# Fitting a nanobody to a four-helix bundle

The surface covered by this nanobody lay on a four-helix bundle protein from Cyclobacteriaceae. It comprised the target's N-terminal loop and parts of two helices, one from each end of the chain, and it mixed hydrophobic side chains with charged and polar ones.

Target sequence: MEKHDSFEDLVCWQKAYELKTDIKRIVLDKLPKPERFELYSQIQSASRSATANIAEGWGRFHYLDSRKFYYNSRGSLAEIIDHLIEARDCGYISLEEFDCLKSQTLSAIRVLNGYIKYVKKKADSGEKGY

Starting nanobody: DVQLQASGGGSVQAGGSLRLSCVASQNISDFVTEGWYRQVPGSQRERVALIDDDGTELAGSVEGRFTISRDNAKNSIYLQMNNLKPEDSAVYYCRALYVFTYWGQGTQVTVSS

Co-folded model of the target and the binder:
């Protein structure tokens, strides 16, 4: 199969990965030291959970087993928005940076929802995995 | 799987126009994002235009000259290229984001000065 050998080929994973990378560069690298074990840790954890849950769901072979992980990833993406609101309110990122990252996060959620629909369609058609 | 067929390239004089078409094998309403990229030999593909449900985005070098659109009834994505310049010469590829990334075959655009 040409480009379906890994979760890395999933657009939803790619978008979550890009978001994680951008959050590190735009937000995490700017946070002051007192936030290291607070907001920094919270955003980093949510960002990593978003990509990891997609990878784990993909690794579960059966479409029915995988769905809970995709929902967990969507929950982590929503959590990122809440943390971005905190970063904006504390003045760690500009309004422009916040608006851009929030939009990117919502886009990642839409892409993930599309994949969840795809997985459900495959399960409903009688396919067991992939 | 999704298949994309790009067409509409050709040779034109500087200042001329071309319209590229990309026909998809399924309803394009299912796609997350569609777009056009171009590549000069020895270089990476560069983004030219994107379209999704929220709107369009054009590369700065083509803004004001190119327009991206889609026609869901024809499963087609279009790139209208006006006021073409020699630096627009490249192979143009359509791309669709869905579950995976899908690329069409290239169509050559050559602009003579």
């Amino acid at each position: 199969m040409e480009k379906h050998d890994s979760f890395e080929d999933l657009v939803c994973w790619q978008k979550a990965y890009e978001l994680k990378t951008d959050i590190k560069r735009i937000v995490l690298d700017k946070l002051p030291k007192p936030e290291r074990f607070e907001l920094y840790s919270q955003i980093q954890s949510a960002s990593r959970s978003a990509t990891a849950n997609i990878a784990e769901g993909w690794g579960r072979f059966h479409y029915l087993d995988s769905r809970k992980f995709y929902y967990n990833s969507r929950g982590s993406l929503a959590e990122i928005i809440d943390h971005l609101i905190e970063a904006r309110d504390c003045g760690y990122i500009s309004l422009e940076e916040f608006d851009c990252l929030k939009s990117q996060t919502l886009s990642a959620i839409r892409v993930l929802n599309g994949y969840i629909k795809y997985v459900k369609k495959k399960a409903d058609s009688g396919e067991k995995g992939y | 799987d999704v298949q994309l067929q790009a067409s509409g390239g050709g040779s034109v004089q500087a200042g001329g126009s071309l319209r590229l078409s990309c026909v998809a094998s399924q309803n394009i309403s299912d796609f997350v994002t569609e777009g056009w990229y171009r590549q000069v030999p020895g270089s990476q593909r560069e983004r030219v235009a994107l379209i999704d449900d929220d709107g369009t985005e054009l590369a700065g070098s083509v803004e004001g000259r190119f327009t991206i659109s889609r026609d869901n009834a024809k499963n087609s994505i279009y790139l209208q290229m006006n006021n073409l310049k020699p630096e627009d010469s490249a192979v143009y590829y359509c791309r669709a984001l869905y579950v995976f990334t899908y690329w069409g075959q290239g169509t050559q655009v050559t602009v003579s000065s």

Residues are numbered sequentially along each chain, not by an antibody scheme. Every structure here was predicted, and every binding outcome was inferred from those predictions rather than measured.

In the starting design, Val99 of the binder's CDR3 loop formed a backbone-to-backbone hydrogen bond with target Val11 and rested against target Tyr115 and Tyr118. Its neighbour Phe100 covered target His4, Asp9 and Leu10. Val32 in CDR1 met target Val111, and Asp54 in CDR2 formed a salt bridge with target Arg110. Each variant was made from the working design, the best found up to that point.

## 1. Y98P

With Y98P in CDR3, predicted binding was much weaker. Tyr98 had only grazed target Val11 and Tyr118, yet the variant could not be placed reliably. Proline restricts the backbone and may have distorted the loop beside Val99.

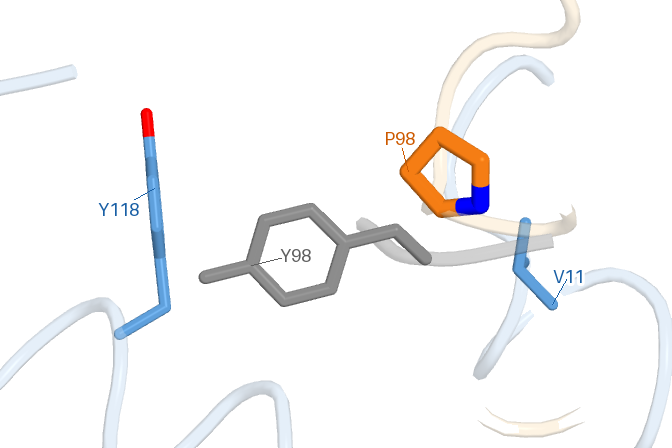
Y98P overlaid on the earlier pose, with the old side chain gray, the new one orange, and target Val11 and Tyr118 blue. Each close-up shows one of several predicted models, with close polar atoms joined by dashes; the description keeps to bonds found in a majority of the models.

## 2. V99S, F100V and T101I

Together, V99S, F100V and T101I were predicted to be strongly deleterious, leaving no dependable binding mode. The first two shrank side chains that had packed against the target's tyrosines and N-terminal region, whereas Thr101 had only brushed target Val11 and Gln14. Lost hydrophobic packing was a plausible cause, but no substitution could be singled out.

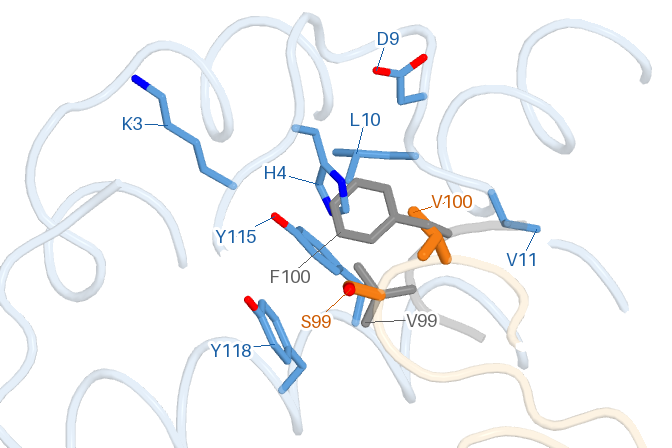
V99S and F100V among target His4, Asp9, Leu10, Val11, Tyr115 and Tyr118.

## 3. F100W

F100W was predicted to be neutral and was not kept. Tryptophan retained the packing against target His4, Asp9 and Leu10, reached Tyr118 and hydrogen-bonded to His4. There was apparently room for a larger ring, but the added contacts brought no evident advantage.

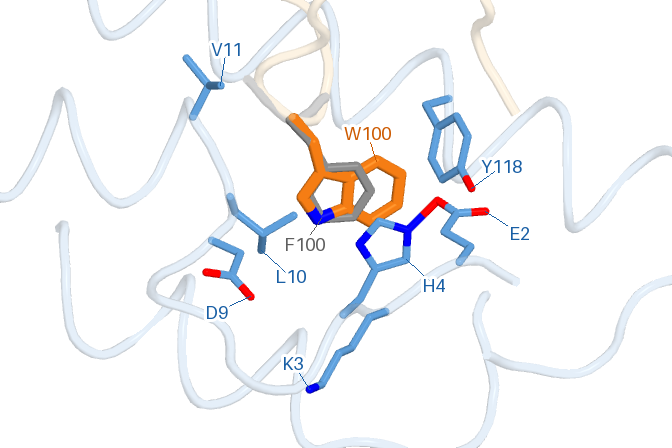
F100W beside target His4, Asp9, Leu10 and Tyr118.

## 4. F100R

F100R was expected to hurt badly. Although target Asp9 offered a potential charge partner, phenylalanine's packing gave way to an uncertain pose. The cost of stripping water from arginine may have outweighed any attraction.

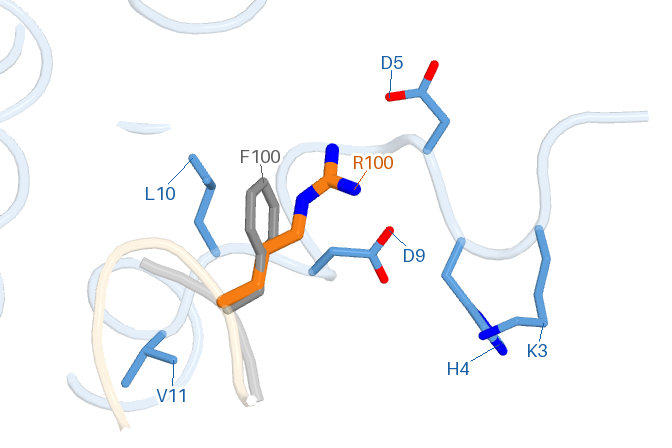
F100R with target Lys3, His4, Asp5, Asp9 and Leu10.

## 5. V99L

Predicted binding became far weaker with V99L. Valine had fitted against target Tyr115 and Tyr118, but the leucine variant had no well-defined placement. Both residues are hydrophobic, so shape probably mattered: leucine branches one carbon farther from the backbone.

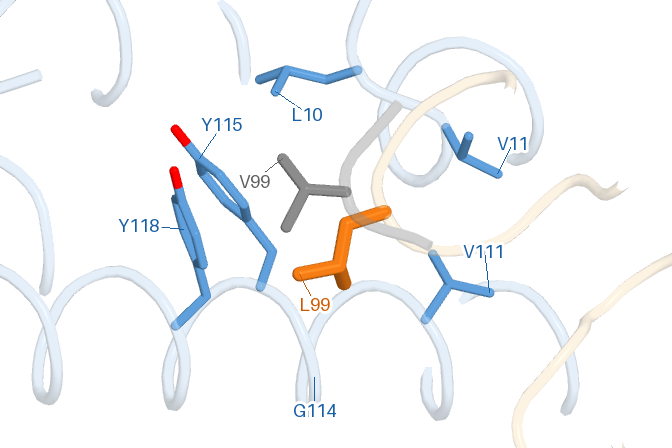
V99L near target Val11, Gly114, Tyr115 and Tyr118.

## 6. Y98D and F100L

Pairing Y98D with F100L was predicted to be highly deleterious, and the complex was too uncertain to assign new contacts. The variant lost the ring covering target His4, Asp9 and Leu10 and put a charge where Tyr98 had skimmed target Val11 and Tyr118. Either change, or both, could have been responsible.

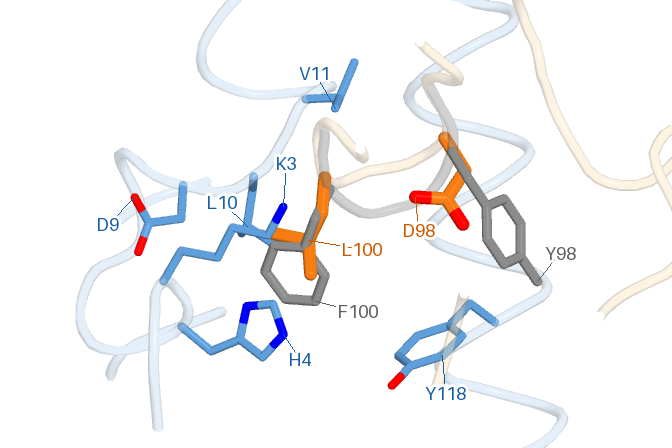
Y98D and F100L overlaid on the earlier pose, with target His4, Asp9, Leu10, Val11 and Tyr118.

## 7. F100H

F100H weakened predicted binding, so the starting sequence remained the working design. No trustworthy pose replaced the packing against target His4, Asp9 and Leu10. Histidine is aromatic but may have been too polar for this site.

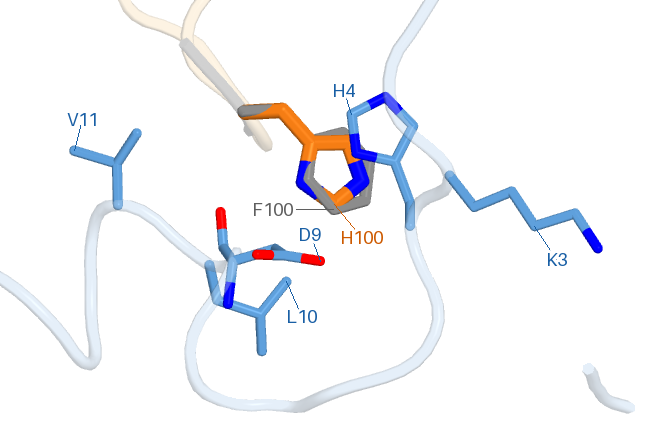
F100H next to target His4, Asp9 and Leu10.

## 8. V99I

V99I strengthened predicted binding and entered the working design. Isoleucine preserved the backbone hydrogen bond to target Val11 and the packing against Tyr115 and Tyr118. Unlike leucine, it shares valine's branch at the β-carbon, so its extra carbon may have filled space without disturbing the fit.

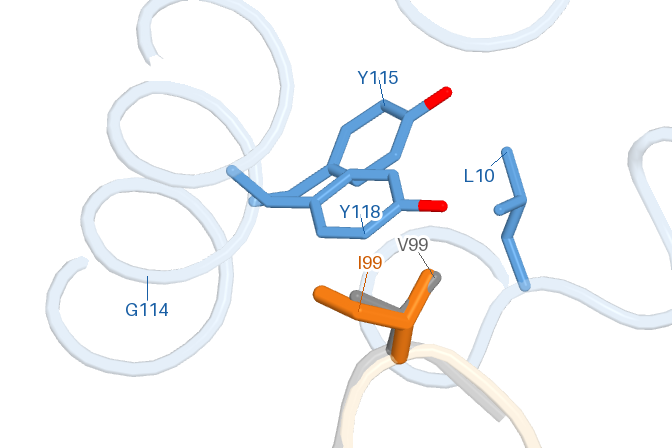
V99I with target Leu10, Gly114, Tyr115 and Tyr118.

## 9. D53Y and L97E

The combination of D53Y and L97E was predicted to be beneficial, and both were carried forward. In CDR2, Asp53 had lacked a consistent partner, whereas tyrosine lay against target Arg110. In CDR3, Leu97 had only grazed target Val11, whereas glutamate packed against it and formed a salt bridge with target Lys15.

Glutamate can suit such a mixed surface, with methylene groups for the valine and a carboxylate for the lysine. The contributions of the two substitutions were not separated.

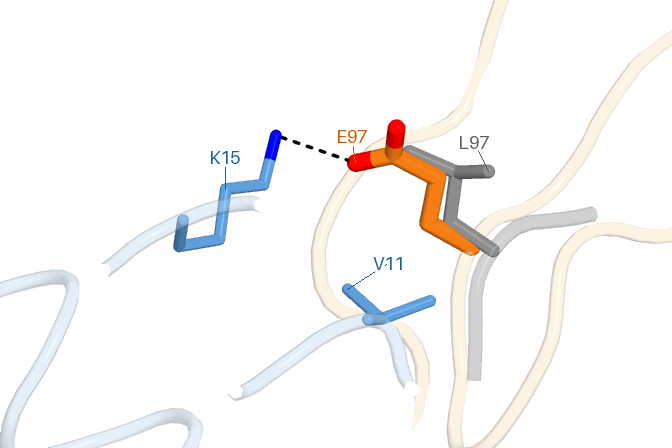
L97E beside target Val11 and Lys15.

## 10. Y102W

Y102W in CDR3 was expected to hurt and was dropped. The old and new rings both rested against target Glu2, so the contacts did not explain the difference.

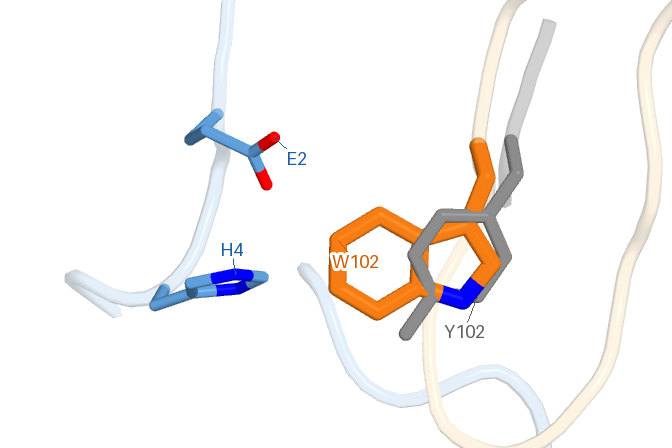
Y102W near target Glu2 and His4.

## 11. T33S

Predicted binding was stronger with T33S in CDR1, which joined the working design. Threonine had lightly touched target Lys15, while serine made no lasting contact. Removing a methyl group may have eased crowding near the salt bridge from binder Glu97, though the contacts did not establish this.

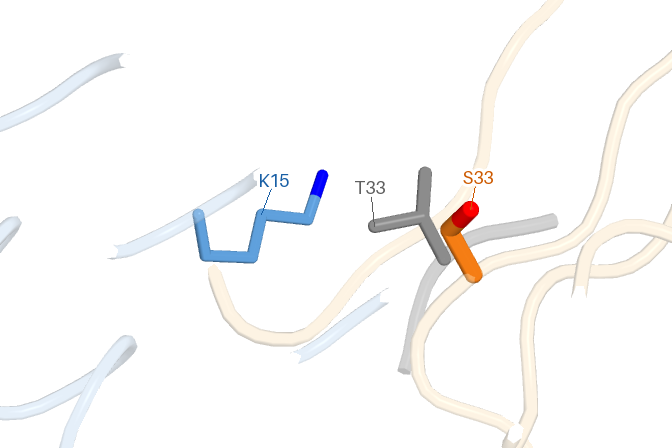
T33S with target Lys15.

## 12. L58Y

L58Y in CDR2 left predicted binding about the same and was not adopted. Neither side chain engaged the target steadily, consistent with a position outside the interface.

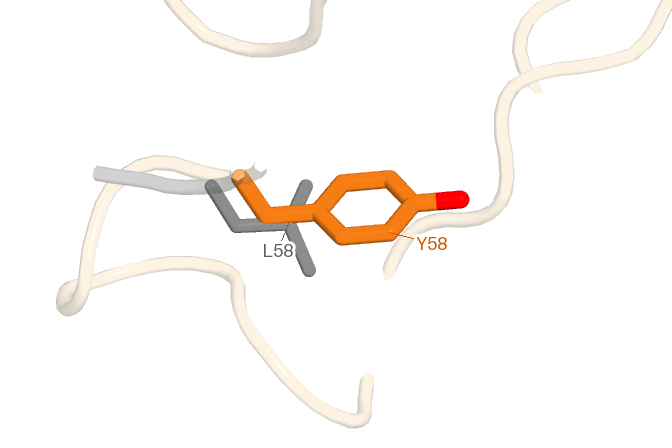
L58Y, with no target residue close enough to be drawn.

## 13. F100A

F100A was predicted to be deleterious and was set aside. Where phenylalanine had covered target His4, Asp9 and Leu10, alanine merely brushed Asp9 and Val11. A lone methyl group was probably too small to occupy the site.

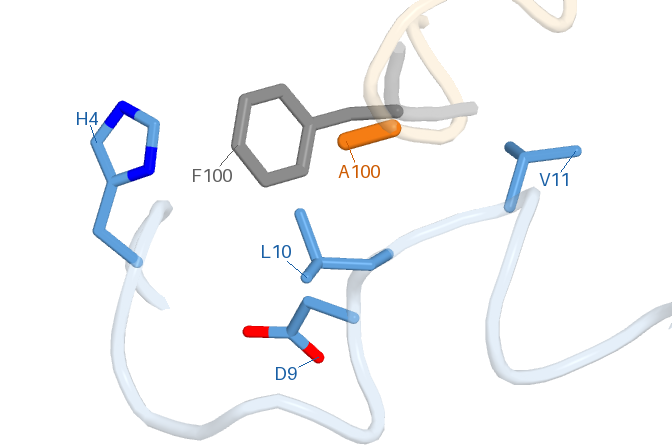
F100A among target His4, Asp9, Leu10 and Val11.

## 14. F100I

F100I was expected neither to help nor to hurt, and the working design kept Phe100. Isoleucine still packed against target Asp9 but traded His4 and Leu10 for Lys3. Nonpolar bulk could apparently stand in for an aromatic ring.

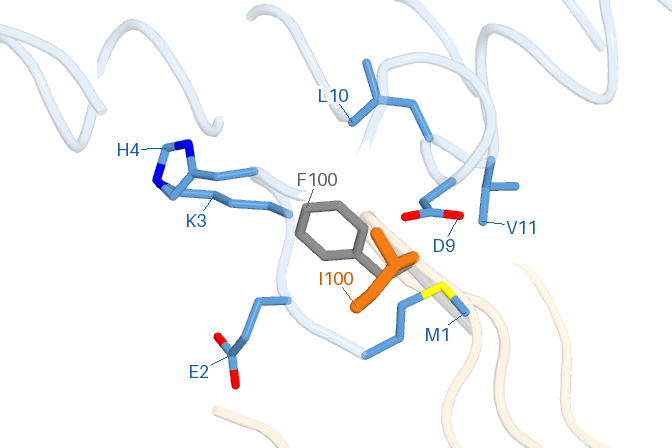
F100I with target Lys3, His4, Asp9 and Leu10.

## 15. S29D, D54R and F100I

Combining S29D, D54R and F100I gave stronger predicted binding, and all three were kept. Ile100 now lay against target His4 and Asp9, without phenylalanine's packing against Leu10. Position 29 in CDR1 had no steady partner before or after. Asp54, no longer paired with target Arg110, had only grazed target Ser103, and Arg54 made no persistent contact.

Elsewhere, binder Val32 gained packing against target Val11, and binder Tyr53 moved from target Arg110 to Ser103 and Gln104. Because F100I alone had been neutral, the gain probably required at least one of the charge changes, perhaps through a shift in how the binder sat.

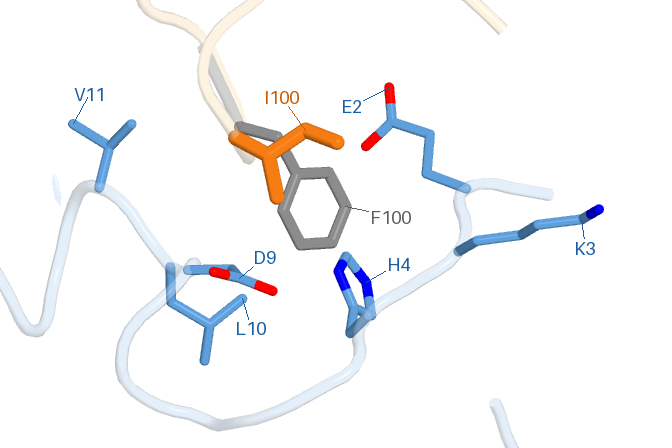
F100I beside target His4, Asp9, Leu10 and Val11.

## 16. I99K

I99K made predicted binding much weaker and was discarded. Lysine kept the backbone hydrogen bond to target Val11 and the packing against Tyr115 and Tyr118, so the contacts alone did not account for the loss. Placing a flexible, charged chain in a largely nonpolar site was a likely cost.

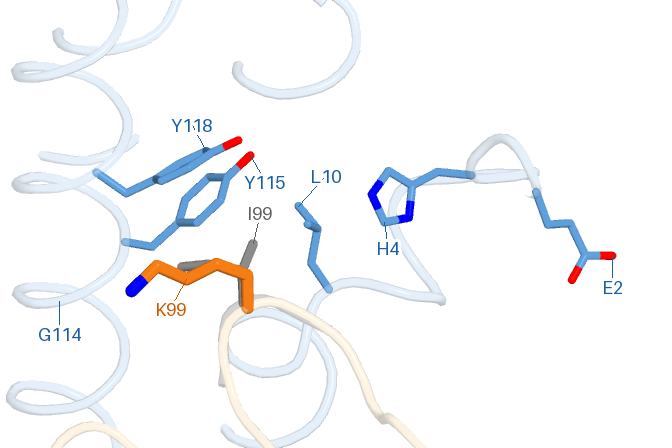
I99K near target Leu10, Gly114, Tyr115 and Tyr118.

## The resulting design

Variant 15 was the best overall, with predicted binding far stronger than at the start and a confidently modelled interface. It carried S29D, T33S, D53Y, D54R, L97E, V99I and F100I.

Final nanobody: DVQLQASGGGSVQAGGSLRLSCVASQNIDDFVSEGWYRQVPGSQRERVALIDYRGTELAGSVEGRFTISRDNAKNSIYLQMNNLKPEDSAVYYCRAEYIITYWGQGTQVTVSS

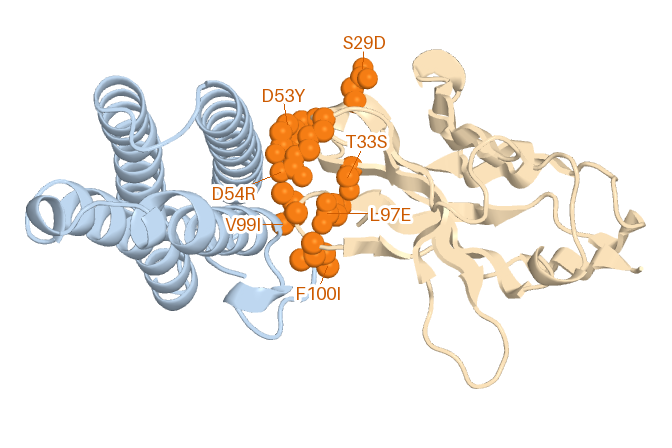
The final complex, with the target pale blue, the binder pale orange, and side chains that differ from the start as orange spheres.

## What this target wanted from a binder

The predictions favored an interface centred on CDR3. Binder position 99, hydrogen-bonded to the backbone of target Val11 and seated against Tyr115 and Tyr118, preferred a β-branched hydrophobic residue, with isoleucine the best tried. Position 100 called for a sizeable nonpolar side chain near target His4 and Asp9, and phenylalanine, tryptophan and isoleucine all served.

Around this core, the favored design placed Glu97 against target Val11 and Lys15, Tyr53 along target Ser103, Gln104 and Ser107, and the unchanged Val32 on target Val11 and Val111. Serine was preferred to threonine at binder position 33.

The predictions argued against leucine or lysine at binder position 99, arginine, histidine or alanine at 100, proline at 98 and tryptophan at 102.